User: A tyrosine on one strand of the target is surrounded by several side chains of this nanobody. What are the two proteins?

Model: The target is a chromo shadow domain-containing protein from the aphid Macrosiphum euphorbiae.

Target: MANIATPTTKSFYVFNGFEAGLKPRDIINLKNYNGQNYFLIKWWKTEDPTFVKTEVANARCPLLVCEFYQKHTVFKGATILSKGKRNLT

Starting nanobody: QVQLVQSGGGLVQAGGSLRLSCAASVRLSSIFTIGWYRQAPGKQRELVADIFLGVETNYADSGKGRFTISRDNAKNTVYLQMNRLKPEDTAVYYCHADFVSPDEPDAWGQGTQVTVSS

Predicted complex (target, then binder):
């Protein structure tokens, strides 16, 4: 049975840190693969962020999800627009 | 700028095999997806195979069972083994990578011609 790797291993992979009891620190990216969206989540007490399906993050850390979307919202006059990095293509 | 350098294409008779290589200028651990697309004349570019986060492979139906994608982390290189080639596989094959970092634009290799004669 493999344990969680030591902090010296740097990799980006799908790993539900909530199931390992890790606390989320920040959401730093959003990516899509085959129609499934993933947040890149930075965890307390680890060096390597991991991808988590957006449905899991929405349920387990909704405040961080809200903060991520707020950071990527741009005001234009009286209109709120999403930053282009997540849409338009 | 990340570079993807392709090798391994060429002319082969139907039923033959080719192996394509794609060497990245960065560690494969920084890559969200890497794989191959192909484009025949007059057709849209289509996915052939890719590797998601270095572990999960995906294949288009057209090559499923005949094509195998693999990686060598020490060489920062991904391979597409193409067996039992058919004339319908004739196309330009492009390596493509998308990255984990939000600041890194995706990259395309230069393309390599694969021609399968009957």
């Amino acid at each position: 049975m493999a344990n969680i790797a030591t902090p010296t291993t740097k990799s980006f992979y799908v790993f539900n840190g909530f199931e390992a009891g890790l606390k989320p620190r920040d959401i730093i990216n959003l990516k899509n693969y085959n129609g499934q969206n993933y947040f890149l989540i930075k965890w307390w007490k680890t060096e390597d962020p991991t991808f988590v399906k957006t449905e899991v993050a929405n349920a387990r850390c909704p405040l961080l999800v809200c903060e991520f979307y707020q950071k990527h919202t741009v005001f234009k006059g009286a209109t709120i627009l999403s930053k282009g990095k997540r849409n338009l293509t | 700028q990340v570079q993807l350098v392709q090798s391994g294409g060429g002319l082969v008779q139907a039923g033959g095999s080719l192996r394509l290589s794609c060497a990245a200028s960065v560690r494969l651990s920084s890559i969200f997806t890497i794989g191959w697309y192909r484009q025949a004349p007059g057709k849209q570019r289509e996915l052939v195979a890719d590797i998601f986060l270095g572990v999960e492979t995906n294949y288009a139906d057209s090559g499923k069972g005949r094509f195998t994608i693999s990686r060598d982390n020490a060489k920062n290189t991904v391979y597409l083994q193409m067996n039992r080639l058919k004339p319908e596989d004739t196309a330009v094959y492009y390596c493509h990578a998308d990255f984990v970092s939000p600041d890194e634009p995706d990259a395309w290799g230069q393309g390599t011609q694969v021609t399968v004669s009957s």

All structures and outcomes here come from computation, with nothing measured. Numbering runs sequentially along each chain, without an antibody scheme.

The tyrosine is the target's Y33, contacted by binder F32, T33, D50 and F52. Binder D98 forms a salt bridge with target K31, and the CDR3 backbone hydrogen-bonds to target K31 and N29. Each variant is compared with the parent, the best design so far.

User: What does L53I do? This CDR2 leucine rests against target Y13, V14 and F51.

Model: The variant underperforms in silico, with no reliable pose. Isoleucine branches closer to the backbone and may fit this patch less well.

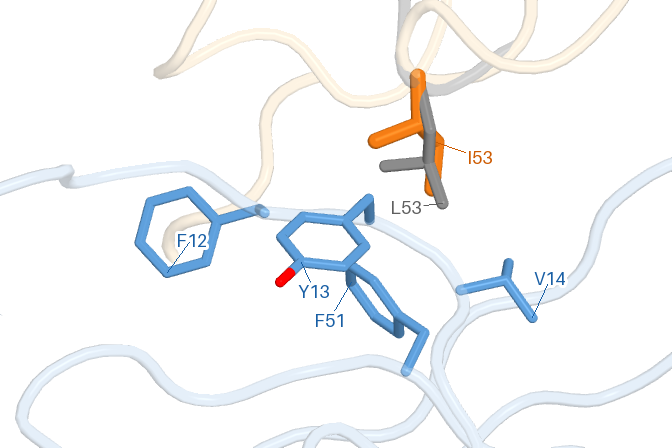
L53I overlaid on the parent's pose near target Y13, V14 and F51, with the old side chain gray, the new orange and target residues blue. Only one of the repeated predictions is pictured each time, with dashes for its possible hydrogen bonds; the description keeps to bonds found in a majority of the models.

User: And F99P in CDR3, where only the backbone bonds to target K31?

Model: It outperforms the start in silico and becomes the parent. The bond survives, and binder R27 and S29 gain hydrogen bonds to target T9 and K10, though binder L53 leaves target V14. Proline may steady the loop in a useful shape.

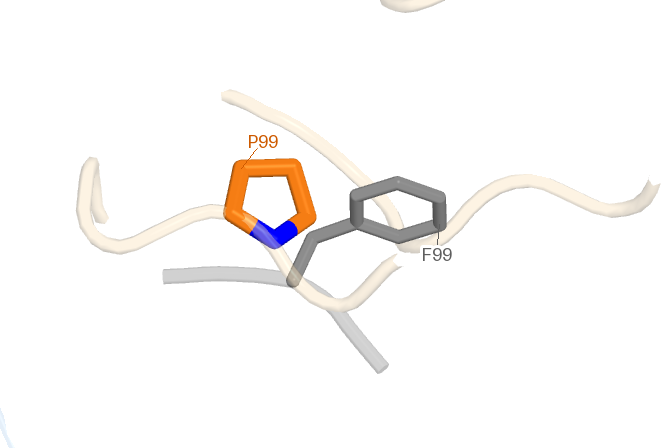
F99P, with no target residue close enough to draw.

User: What about S30R/T57P/P99L/V100A? S30 grazes target F12, T57 has no lasting contact, P99 bonds to target K31, and V100 bonds to target N29 while touching F12 and F51.

Model: Together they underperform in silico. Both backbone bonds persist and A100 touches target L40 and F51, but R30 and P57 find no partner. The pose moves, exchanging the T9 and K10 bonds for a salt bridge from binder R27 to target D48. No single edit can be blamed.

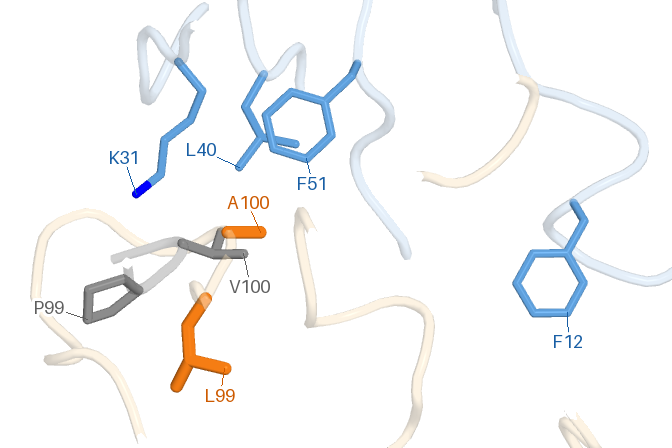
V100A and P99L beside target F12, K31, L40 and F51.

User: How does L53I fare on this parent, where the leucine touches target F12, Y13 and F51?

Model: It underperforms by a wide margin in silico. I53 keeps Y13 and F51, but the binder shifts and its R27 leaves target T9. The altered shape may disturb the neighboring loop's seating.

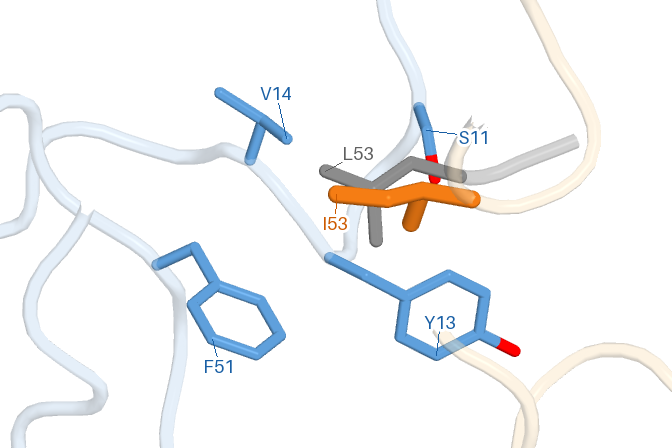
L53I near target Y13, V14 and F51, with the old binder overlaid on the new pose.

User: And R27Q/F32H/F52R/V100T? R27 bonds to target T9, F32 lies against target K31, N32, Y33 and F51, F52 against target V14, Y33 and Y38, and V100 against target F12 and F51.

Model: In silico this variant badly underperforms, and no credible pose emerges. Making three hydrophobic contact residues more polar at once probably costs too much packing.

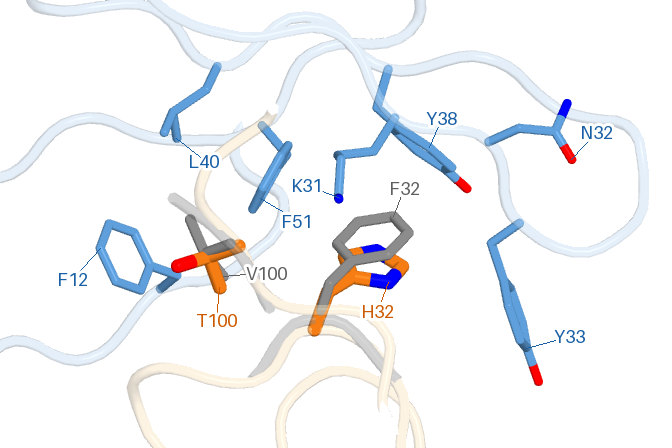
F32H and V100T overlaid on the parent's pose near target K31, Y33 and F51.

User: What of S30G/F52V/V100A/S101I? S30 and S101 brush target F12 and N29 respectively, while F52 and V100 cover the hydrophobic patches just described.

Model: The set strongly underperforms in silico. V52 retains only target Y33, A100 loses F12, G30 has no steady contact, and I101 merely skims N29 and L40. In the shifted pose, CDR1 bonds to target Y13 instead of T9 and K10. Shrinking two packing residues is a plausible cause.

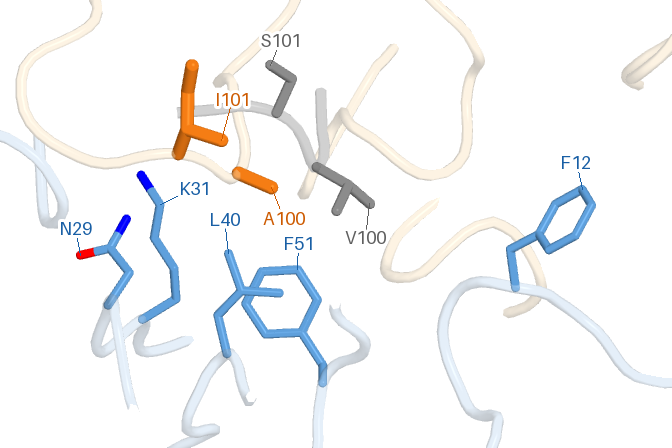
V100A and S101I beside target N29, L40 and F51.

User: Take R27K/L53P/V100E/S101F. R27 holds target T9, L53 and V100 share target F12 and F51, and S101 grazes target N29.

Model: It heavily underperforms the parent in silico. The binder moves, and F101 reaches target I28, L40 and P49, but K27 and P53 lose their contacts. E100 puts a charge against hydrophobic target L40 and F51, which may add to the cost.

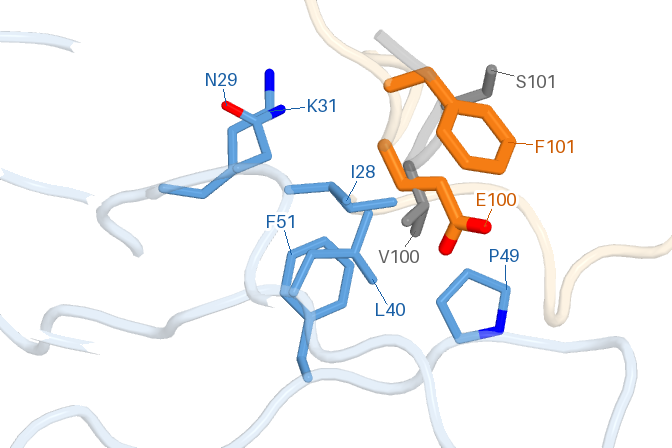
V100E and S101F near target I28, L40, P49 and F51, with the old binder overlaid on the new pose.

User: And S29G/L53I/V55D/V100I? S29 bonds to the target's K10 backbone, L53 touches target F12, Y13 and F51, V55 is free, and V100 touches target F12 and F51.

Model: This combination outperforms in silico and is the new parent. In a shifted pose, I100 keeps the backbone bond to target N29 and lies on L40 and F51. I53 touches target Y13 and F51, G29 grazes Y13, and D55 has no steady partner. Binder E56 gains target Y33 as binder R27 leaves T9.

The larger I100 may fill its patch better, but credit cannot be divided. Since L53I loses when made alone, its effect either depends on context or is outweighed here.

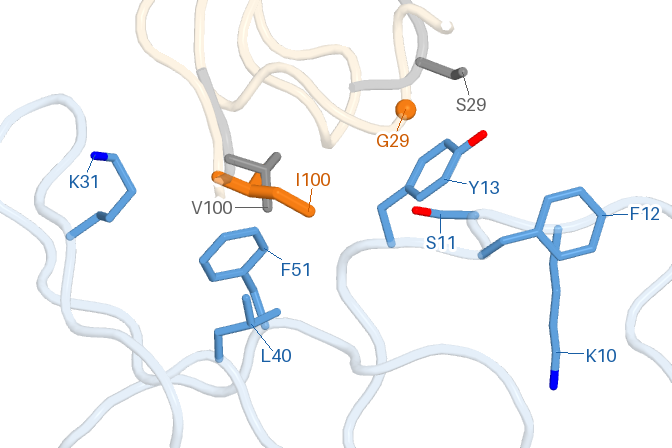
V100I and S29G with target K10, Y13, L40 and F51.

User: What happens with E56D? This CDR2 glutamate leans on target Y33 and hydrogen-bonds to N34.

Model: The variant roughly matches the parent in silico and is not kept. The shorter aspartate loses N34 and only brushes Y33, suggesting that these contacts add little.

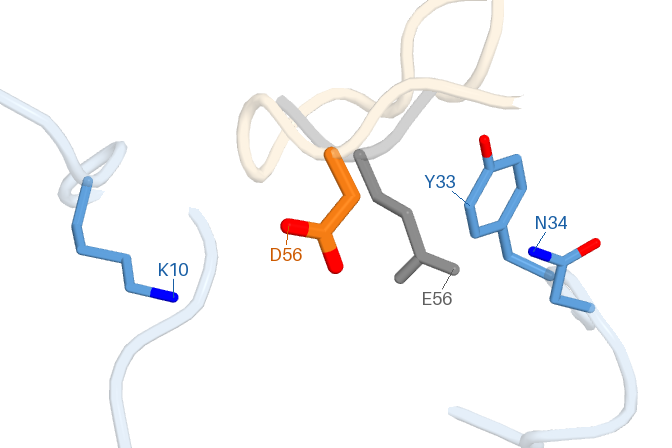
E56D near target K10, Y33 and N34.

User: And G54K, at a CDR2 glycine just touching target S11 and V14?

Model: Lysine sharply underperforms in silico, despite a new hydrogen bond to S11. The turn may need glycine's flexibility, or target K10 may repel the charge.

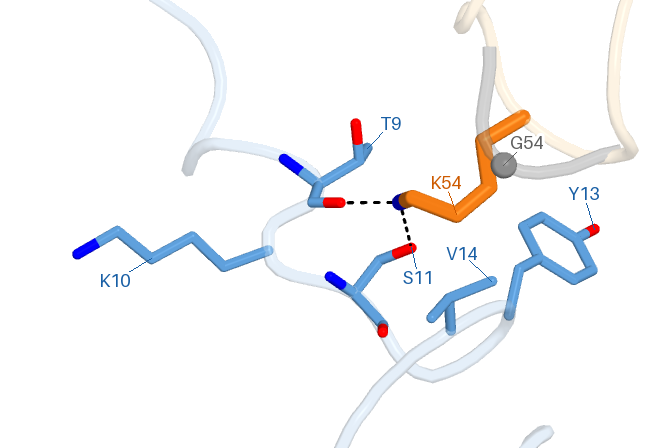
G54K near target K10, S11 and V14, with the old binder overlaid on the new pose.

User: What about L28E in CDR1, where the leucine makes no lasting contact?

Model: Glutamate outperforms leucine in silico and is carried forward. E28 lies against target Y13 and hydrogen-bonds to it, and binder N58 gains a backbone bond to target Y33. An idle hydrophobic residue becomes a polar partner for a tyrosine, which probably explains the gain.

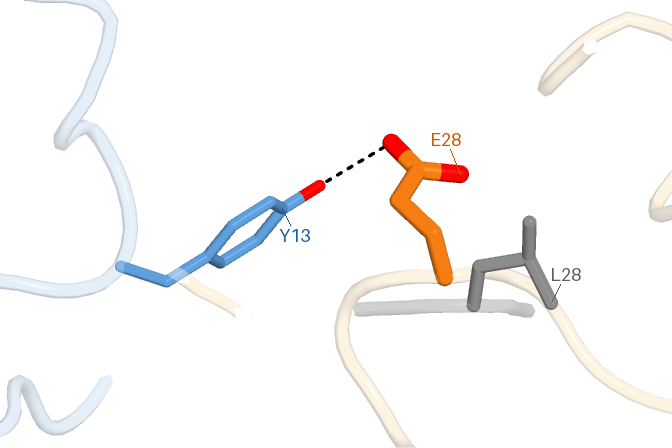
L28E beside target Y13.

User: And E28L/G29L/E56I/I100T? E28 and G29 meet target Y13, E56 meets target Y33 and N34, and I100 covers target L40 and F51.

Model: The variant underperforms severely in silico and has no dependable pose. Losing the Y13 bond and putting a polar group on the L40 patch could both contribute.

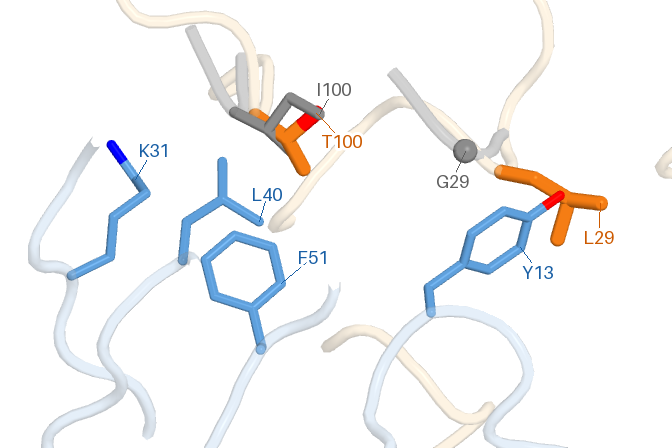
I100T and G29L overlaid on the parent's pose near target Y13, L40 and F51.

User: How about P99T, at the backbone bond to target K31?

Model: Threonine underperforms in silico, although the bond remains. The contacts do not explain this, but it fits the idea that proline holds CDR3 in shape.

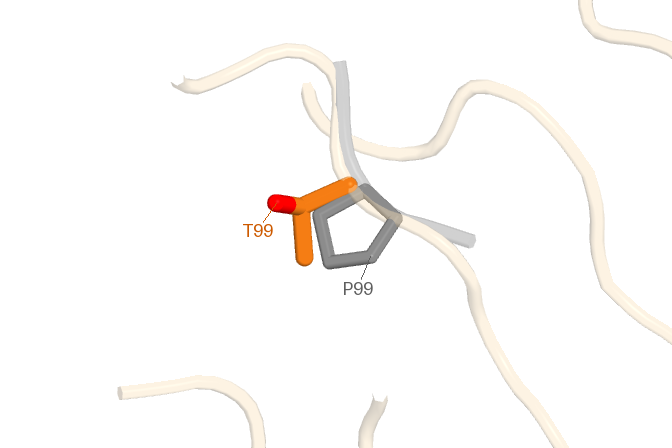
P99T, with no target residue within drawing range.

User: And R27W, now that this CDR1 arginine has no steady contact?

Model: In silico, it underperforms. Tryptophan finds no partner either, so the contacts offer no reason.

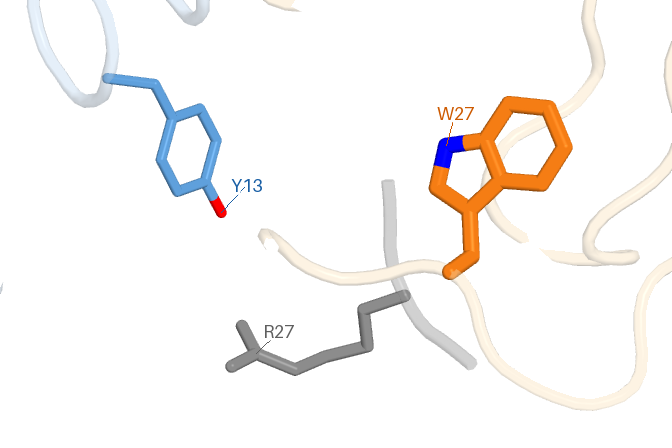
R27W with target Y13.

User: What does F52G do? The CDR2 ring sits against target V14, Y33 and Y38.

Model: The variant greatly underperforms in silico, without a trustworthy pose. Glycine removes all that side-chain packing and may loosen the loop. Alongside the variants carrying valine or arginine here, this suggests the ring is an anchor.

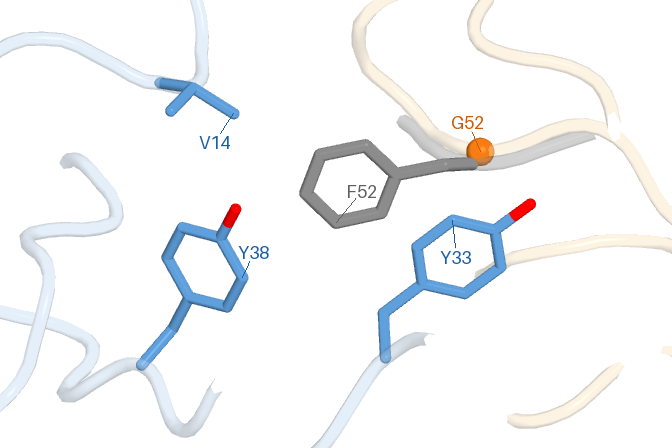
F52G overlaid on the parent's pose near target V14, Y33 and Y38.

User: And T57H, at a CDR2 residue that skims target Y33?

Model: The two are about level in silico, so the parent stays. Histidine also just skims Y33, and binder N58 loses its bond there at no evident cost. Both positions seem peripheral.

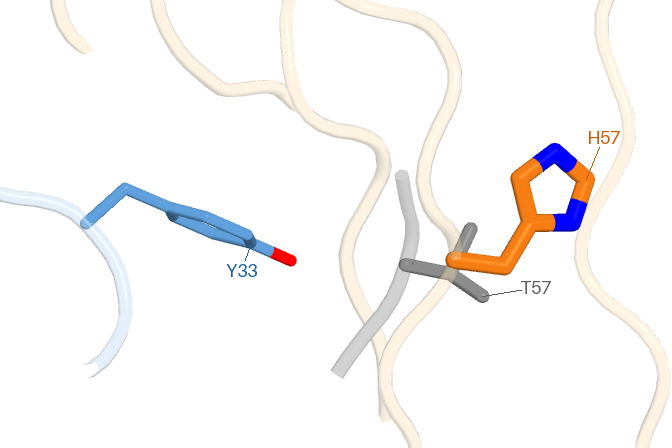
T57H beside target Y33.

User: What about D55K? In this parent, the CDR2 aspartate rests against target K10.

Model: Reversing the charge gives a variant that underperforms by a large margin in silico. K55 has no steady contact, binder E28 loses target Y13, and binder E56 stops packing on target Y33. Repulsion from K10 may unsettle the interface.

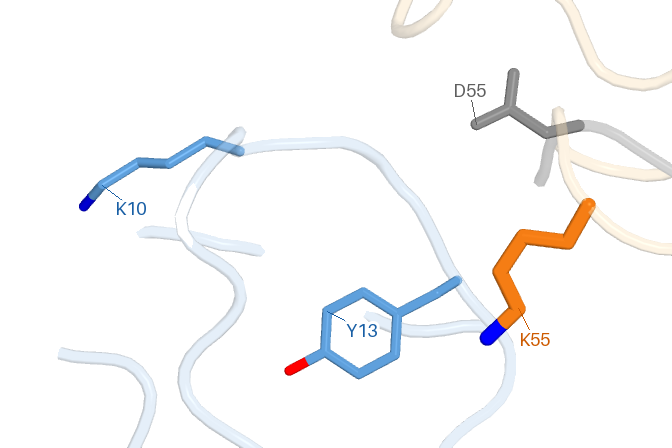
D55K near target K10 and Y13.

User: Which design is best overall, and what does this target want?

Model: The best carries L28E/S29G/L53I/V55D/F99P/V100I. It far outperforms the start in silico, with a confidently predicted interface.

Final nanobody: QVQLVQSGGGLVQAGGSLRLSCAASVREGSIFTIGWYRQAPGKQRELVADIFIGDETNYADSGKGRFTISRDNAKNTVYLQMNRLKPEDTAVYYCHADPISPDEPDAWGQGTQVTVSS

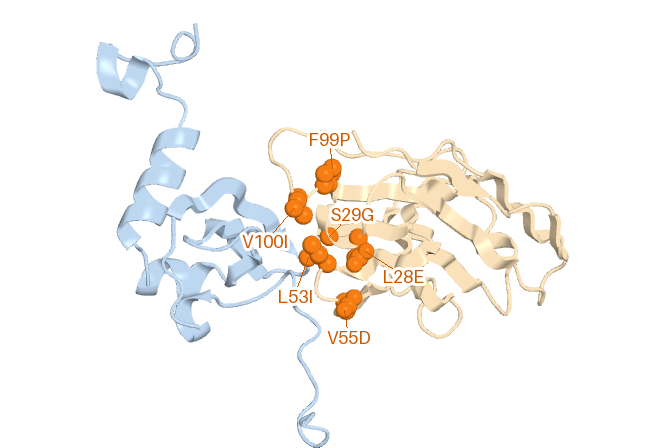
The final complex, with the target pale blue, the binder pale orange and side chains that differ from the start as orange spheres.

The predictions favor a hydrophobic center. Binder F52 provides a ring against target V14, Y33 and Y38, while binder F32, never edited alone, touches target Y33 and F51. Aliphatic residues at binder 53 and 100 cover target Y13, L40 and F51. Proline suits binder 99, where CDR3 runs past target K31 and N29.

Around that center, they favor an acidic rim: binder E28 at target Y13, binder D55 by target K10, and the untested pairings of binder D50 with target Y33 and binder D98 with target K31. Binder 56 and 57 tolerate the single edits tried. The predictions argue against lysine at binder 54 or 55, tryptophan at 27 and losing the ring at 52, and, less conclusively, against small or polar side chains at 100.